User: The target is a GyrI-like domain-containing protein from Corynebacterium; the sequence shown may be one domain of it.
Target sequence: MSTIDPIQTIDFPGMSTVVVRVEDWPMARIHEIFDATFTALGQAISQGKFTPTGPAFARYDAPPTDTATMEIGFPVNDGLTEDIAAGDFTISNSSLPQGRIAITKHRGGYDGLPQAWEDFLGEIHTSGMEFGAPSWEAYDTMPTPETDPADLITGLAVPVTGETE
Starting binder, a 72-residue minibinder: SAFLEEVRARFREWLRESGLTDPDEILAAMREFFRRMFEELRERGGSPEENIALRAFYTALVFEYFRARRAQ

Structure prediction before any mutation:
Amino acid sequence: MSTIDPIQTIDFPGMSTVVVRVEDWPMARIHEIFDATFTALGQAISQGKFTPTGPAFARYDAPPTDTATMEIGFPVNDGLTEDIAAGDFTISNSSLPQGRIAITKHRGGYDGLPQAWEDFLGEIHTSGMEFGAPSWEAYDTMPTPETDPADLITGLAVPVTGETE
Amino acid sequence: SAFLEEVRARFREWLRESGLTDPDEILAAMREFFRRMFEELRERGGSPEENIALRAFYTALVFEYFRARRAQ
């Protein structure tokens, strides 16, 4: 059974972001970029280096293979004045691109995200649209120890072309 | 990681042995394969890192499937 909302298409105005970015990062070490995000970005926020205007997100420039090219971070109104070194990673300014995008929401634990993407891309395909890159997940609800995974909400987004039938 | 490399190898071999060429059959095969991989991971007490990697791999195959299907 599908756990996503009916898809919508919108004219997305784009978004300035502050992120940890990696290129061709080994998938065997993918957890390191997520750990860096929770630690380094959190410290930068607490120090007032930037102010998030929305939920954390993960952006993928292309679907991963043996490596990933991706960004994990937060939307902002005002970006950094300079990059911030965080161990082997750098916190820097980036963006989510403007344009026509398809969006949906997935309700449920993160184990369900691959199925959510399958359902989402399947609906895009059935509608006669094509999807592009980058794609992203917005973590509308970040889990705490008290969070029931069933109550997690994750936004999915991907650029699209073509028309619904 | 050695786990993800093993899963990739098992997926290629399993799909190759199946002989499937029909896109809908391939999608159904992917679903069943990953259902089993997540079950195996849970049974052996797999780490959060292994879970993230497995999810990323499955999601990447979903993107590849629909990109290839559009090109048909």
Every structure and every effect on binding discussed here is presumably a reasonable guess from a structure prediction model, not a measurement.

User: Take the first mutant, L27Y + A60I, with one change in the binder's helix 2 and one in helix 3. What happens?

Model: Together the changes are predicted to impair binding severely, so the starting design stays the best so far. L27 lies against the target's E118, and A60 sits on P63 and P64. With Y27 and I60 the model can't place the binder reliably, so no new contacts can be read. The larger I60 may crowd the two prolines, but the pair can't be untangled.

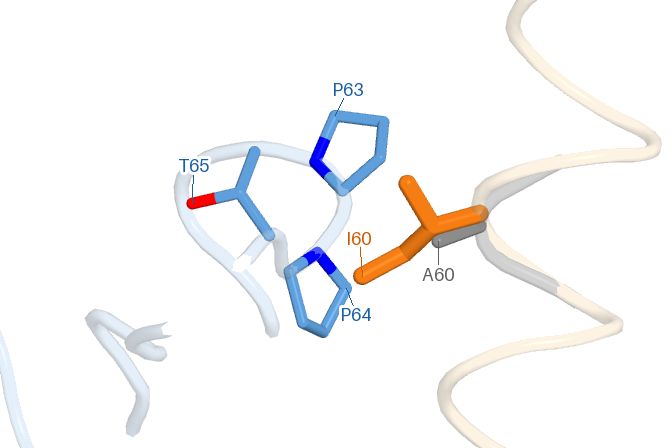
A60I, with the old side chain in gray, the new one in orange and the target's P63, P64 and T65 in blue, the mutant laid onto the earlier design's pose. Dashes in these pictures mark polar contacts in a single prediction; the text follows the consensus of the predictions, so the two can differ.

User: Next, R55F + F63Y, both in helix 3 of the starting design. Do they help?

Model: No, this mutant is predicted to impair binding by a wide margin. R55 pairs its charge with the target's D111 and also touches Y110 and P114, while F63 fills a mostly greasy patch of P63, W117, L121, F131 and S135. The mutant docks differently: F55 meets the target's F34, T37 and I72, and Y63 meets P52, G54 and M142. Losing the positive charge opposite D111 probably hurts, though F63Y may share the blame.

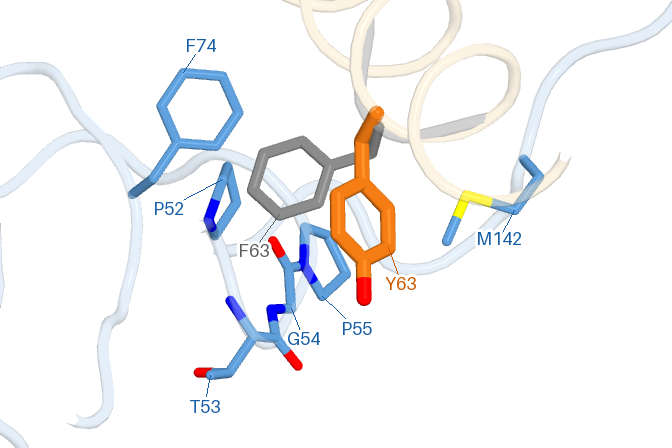
F63Y, with the target's P52, T53, G54, P55, F74 and M142, the old binder laid onto the new pose.

User: What about R8H alone, in helix 1 of the starting design?

Model: It is predicted to impair binding, plainly though not drastically. R8 hydrogen-bonds to the backbone of the target's T65 and forms a salt bridge with D66. H8 touches only A28, and the binder shifts. R55 gains a salt bridge with E137 in the new pose, but R69 loses H125. Histidine is shorter than arginine and mostly uncharged, which likely explains the lost pairing with D66.

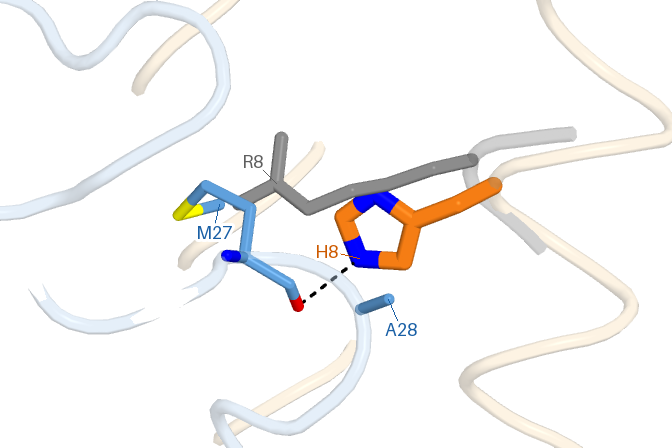
R8H, with the target's M27 and A28, the old binder laid onto the new pose.

User: Still from the starting design, consider A60R + V62A + F66N, all in helix 3.

Model: Binding is predicted to suffer badly. A60 rests on the target's P63 and P64, V62 on E118, and F66 on E118, L121, G122, H125 and F131. None of the replacements can be placed with confidence. Swapping F66 for a small polar asparagine probably gives up much greasy contact, but nothing here separates it from the other two changes.

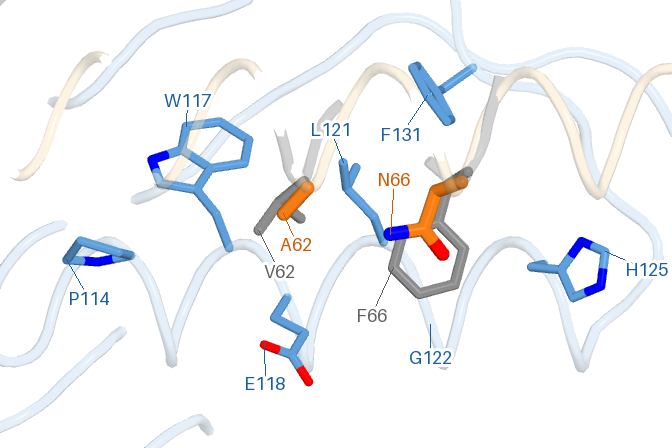
F66N and V62A, with the target's P114, W117, E118, L121, G122, H125 and F131, the mutant laid onto the earlier design's pose.

User: Now A56M, a single change in the middle of helix 3. Does the extra length pay?

Model: Yes, A56M is predicted to improve binding, and it is carried forward. A56 only just reaches the target's M27, whereas M56 lies against M27, I30 and P64. The likely reason is simple: a longer, greasy side chain covers nonpolar surface that alanine leaves open.

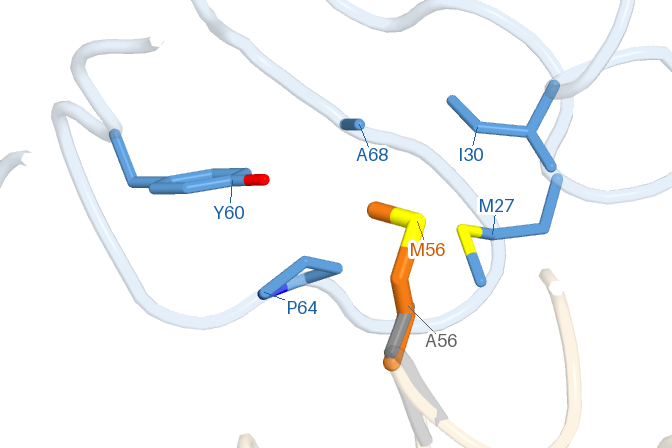
A56M, with the target's M27, I30, Y60, P64 and A68.

User: On top of M56, try Y58F + F66I + R70G, again in helix 3.

Model: This mutant is predicted to impair binding heavily, and M56 alone remains the best design so far. Y58 touches the target's P114 and hydrogen-bonds to E118; F58 keeps P114 and gains D111 but has no hydroxyl for that bond. F66 loses its whole patch on becoming isoleucine, and R70 loses its salt bridge with E130 on becoming glycine. The pose changes too, so the damage can't be assigned to one change.

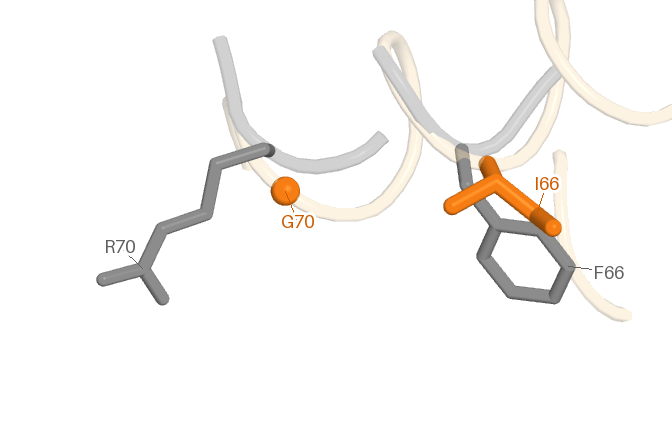
F66I and R70G, the old binder laid onto the new pose, with no target residue close enough to be drawn.

User: And I26V + E49P + F66E, which spans helices 2 and 3?

Model: Again the predicted effect is a large loss of binding. Position 26 makes no lasting contact with the target before or after. E49 hydrogen-bonds to H31, but P49 ends up by I45 and S46 in a different pose. E66 leaves F66's patch for G109, Y110 and D111, where it bonds to the backbone yet sits near D111's matching negative charge. That repulsion may contribute, alongside the proline.

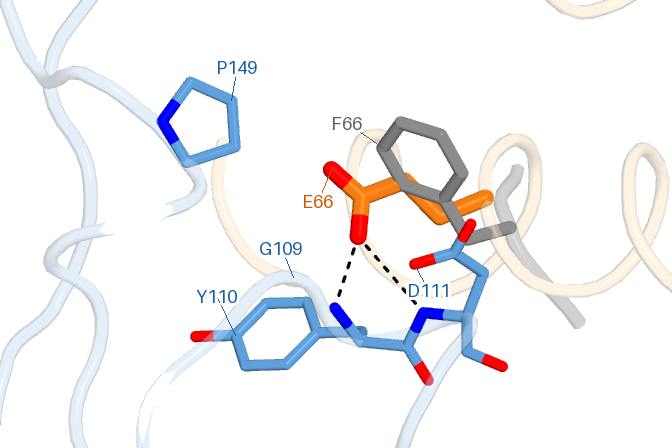
F66E, with the target's G109, Y110, D111 and P149, the old binder laid onto the new pose.

User: Then a milder pair in helix 3: A53S + F66Y.

Model: Together these are predicted to improve binding, so both join M56 in the best design so far. S53, like A53, only skims the target's M27 and I30. Y66 keeps L121, G122, H125 and F131 but no longer leans on E118. Tyrosine retains the aromatic ring, which may be why the patch survives, but the contacts don't show where the gain comes from or which change brings it.

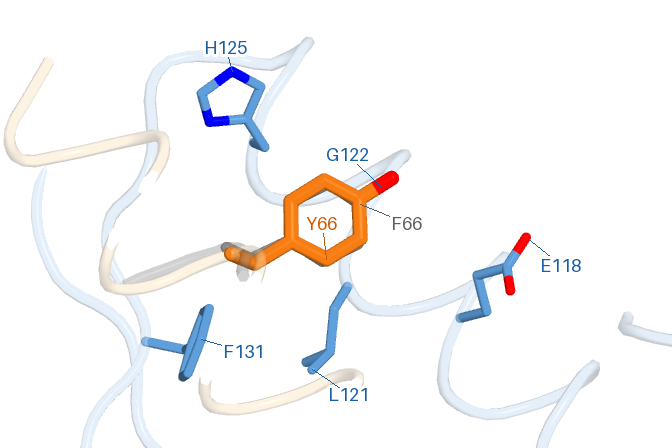
F66Y, with the target's E118, L121, G122, H125 and F131.

User: What does E43R do, near the end of helix 2?

Model: Next to nothing: binding is predicted to stay about the same, and the change isn't kept. Neither E43 nor R43 makes a lasting contact with the target. That distance probably explains why even a reversal of charge goes unnoticed.

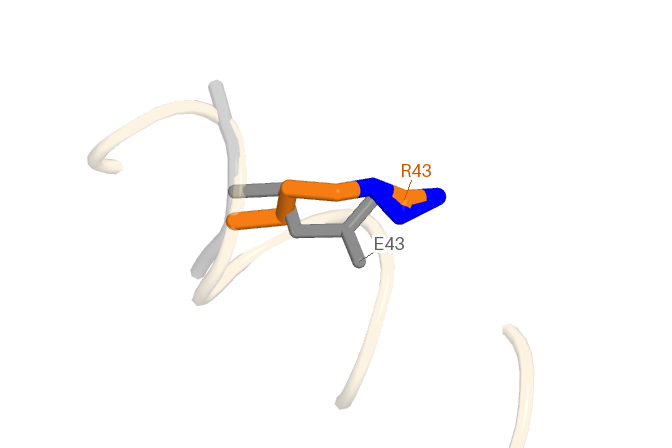
E43R, with no target residue close enough to be drawn.

User: Try R55K alone. It keeps the positive charge in helix 3.

Model: Even so, it is predicted to impair binding severely. In the best design so far, R55 touches the target's Y110, D111 and P114; K55 keeps the last two and loses Y110. Elsewhere R69 gains a hydrogen bond to H125. Such modest differences don't account for so large a drop.

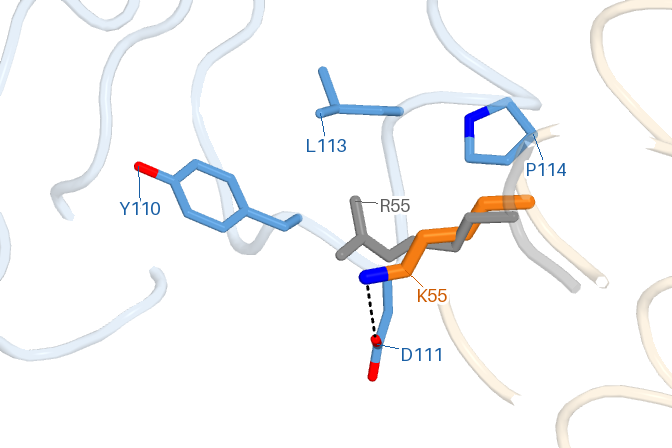
R55K, with the target's Y110, D111, L113 and P114.

User: Next is R8K + I52V + M56H, with one change in helix 1 and two in helix 3.

Model: The trio is predicted to impair binding, though less drastically than R55K. K8 has a salt bridge with the target's D66 but lacks R8's hydrogen bond to the T65 backbone. V52 touches H31 and F34, where I52 touches F34 alone. H56 gains a hydrogen bond to Y60 but gives up M27, and Y58 loses its bond to E118. Swapping greasy methionine for polar histidine may cost something here, but the three changes can't be separated.

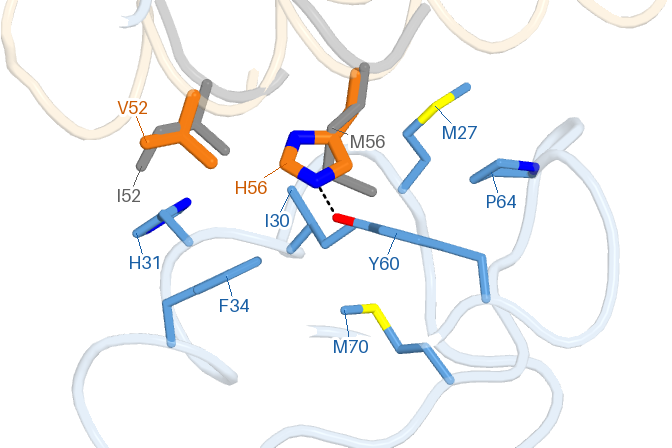
M56H and I52V, with the target's M27, I30, H31, F34, Y60, P64 and M70.

User: How about N51K + A60S + R67I, all in helix 3?

Model: That mutant is predicted to impair binding severely. N51 only grazes the target's D111, A60 sits on P63 and P64, and R67 lies against F131. The model finds no dependable placement for the mutant, so the contacts can't say which change does the harm. S60 is nearly as small as alanine, so bulk at that position is an unlikely culprit.

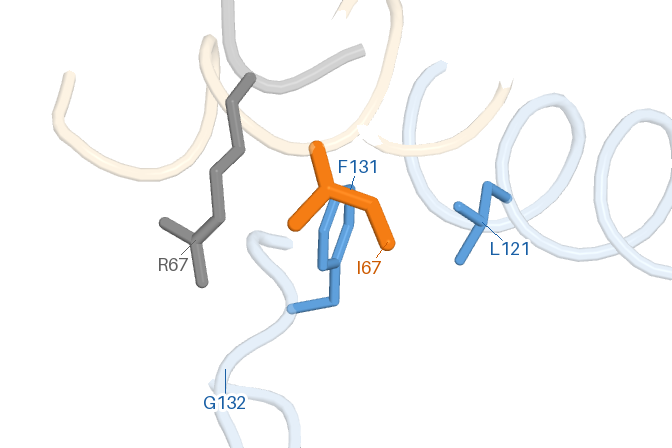
R67I, with the target's L121, F131 and G132, the mutant laid onto the earlier design's pose.

User: And three aromatics in helix 3, E49Y + N51Y + T59W?

Model: They are predicted to impair binding by a large margin. E49 touches the target's H31 but lies near D35, which is also negative; N51 is at the edge of D111, and T59 rests on W117. After the changes, no placement can be trusted. Three much larger side chains may simply not fit together here, though any one of them could be the main problem.

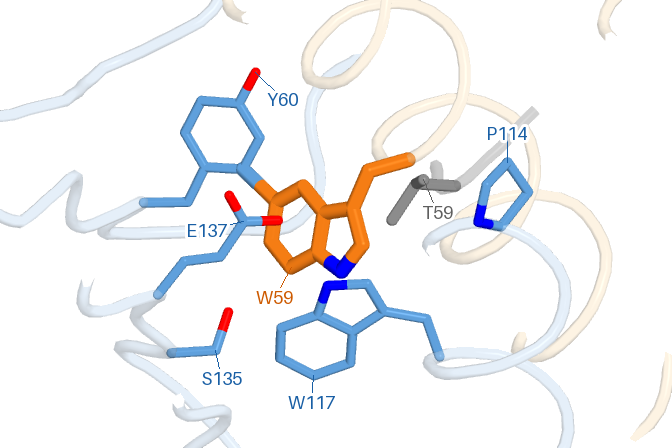
T59W, with the target's Y60, P114, W117, S135 and E137.

User: R55K returns in E49S + R55K. Does S49 rescue it?

Model: No, the pair is still predicted to impair binding severely. S49 hydrogen-bonds to the backbone of the target's A28 and removes the negative charge near D35. K55, however, now touches only P114, and R67 loses F131. The lost contacts around K55 and R67 probably outweigh what serine offers.

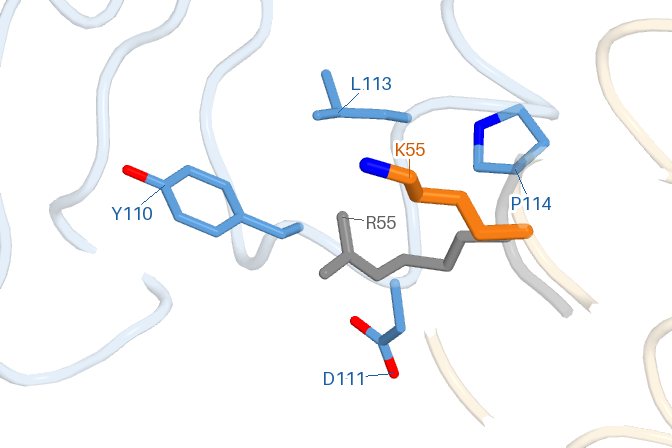
R55K in the E49S + R55K mutant, with the target's Y110, D111, L113 and P114.

User: Now the same pair with a change in helix 2 added: F38A + E49S + R55K.

Model: This time binding is predicted to improve, and all three changes are carried forward. K55 touches the target's D111 and P114 and forms a salt bridge with D111. S49 hydrogen-bonds to H31 and to the backbone of A28, I30 and H31. The binder's F34 and P48 gain contacts with P114 and H31, while A60 loses P64. Since the pair without F38A fares badly, A38 makes the difference in this company, yet position 38 has no lasting contact with the target. An indirect effect within the binder is possible, but the contacts don't show one.

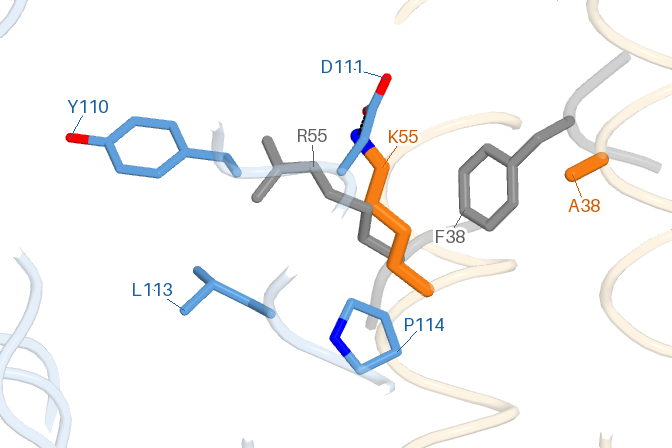
R55K and F38A, with the target's Y110, D111, L113 and P114.

User: From this new best, what about R31K + Y66E + R67K?

Model: The mutant is predicted to impair binding severely. R31 has a salt bridge with the target's E118, Y66 covers L121, G122, H125 and F131, and R67 lies on F131. No replacement can be placed confidently. R31K and R67K preserve charge, so the loss of the aromatic ring at 66 is the likelier problem, but this mutant alone can't prove it.

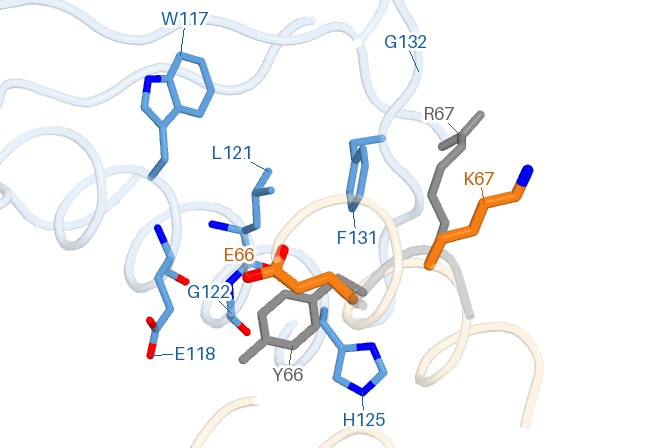
Y66E and R67K, with the target's W117, E118, L121, G122, H125, F131 and G132, the mutant laid onto the earlier design's pose.

User: Then take Y66E by itself.

Model: On its own, Y66E is still predicted to impair binding severely. Y66 has its aromatic ring against L121, G122, H125 and F131, and with E66 the model again loses any dependable placement. A charged, nonaromatic side chain is probably a poor match for this largely greasy patch. So this one change is enough to do serious damage, whatever R31K and R67K add.

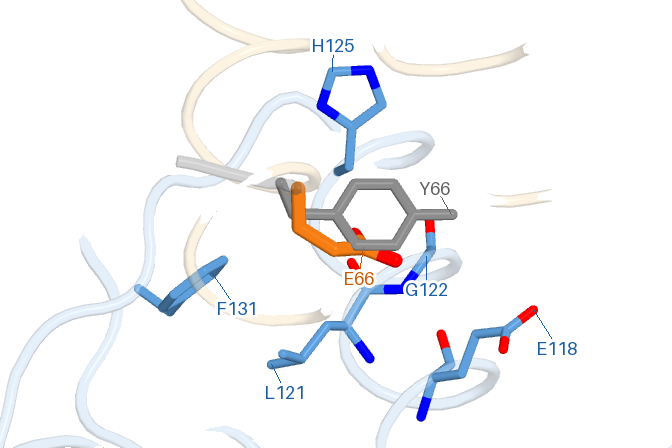
Y66E, with the target's E118, L121, G122, H125 and F131, the mutant laid onto the earlier design's pose.

User: Which design finishes as the best?

Model: It is the one carrying F38A, E49S, A53S, R55K, A56M and F66Y, predicted to bind far better than the starting design.
Final binder: SAFLEEVRARFREWLRESGLTDPDEILAAMREFFRRMAEELRERGGSPSENISLKMFYTALVFEYYRARRAQ

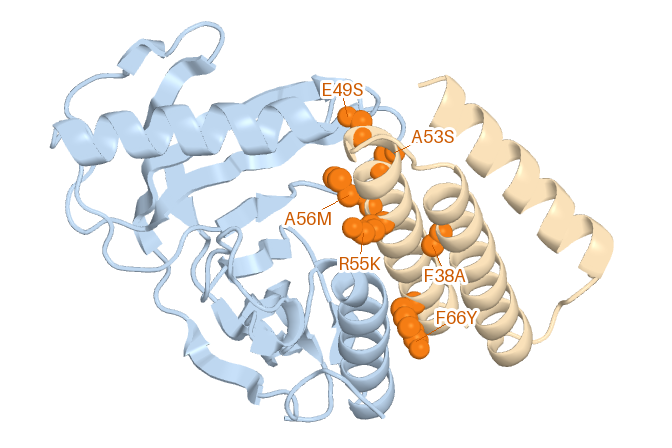
The whole final complex, with the target in pale blue, the binder in pale orange and the side chains that differ from the start as orange spheres.

User: So what does this target want from a binder?

Model: The predictions favor a helix 3 that lays greasy and aromatic side chains along the target, with charged residues around them. At 66, an aromatic ring suits L121, G122, H125 and F131: phenylalanine and tyrosine both serve, while glutamate is ruled out even alone. Isoleucine and asparagine appear only in failing groups, so the case against them is weaker. F63 fills the neighboring patch around W117, L121 and F131, and is best left alone, although tyrosine there was tried only alongside R55F.

At 56, methionine is favored over alanine for covering M27, I30 and P64; histidine looks less promising, but was tried only in a group. Position 60, against P63, holds a small alanine in every successful design. Isoleucine, arginine and serine all fail there in company, so size alone isn't a proven rule.

Positive charges should face the target's acids: R8 toward D66, R31 toward E118 and R70 toward E130. R8 is the best supported, since histidine alone weakens predicted binding. Position 55 wants a positive charge near D111, but its neighbors matter: lysine fails alone and with S49, and succeeds only once A38 is present too. S49 adds hydrogen bonds around A28 to H31 in that setting, and Y58 offers another to E118.

What to avoid, then, is acid at 66, the loss of arginine at 8, and judging a change without its company. Position 43 seems free to vary, whereas 38 matters without touching the target.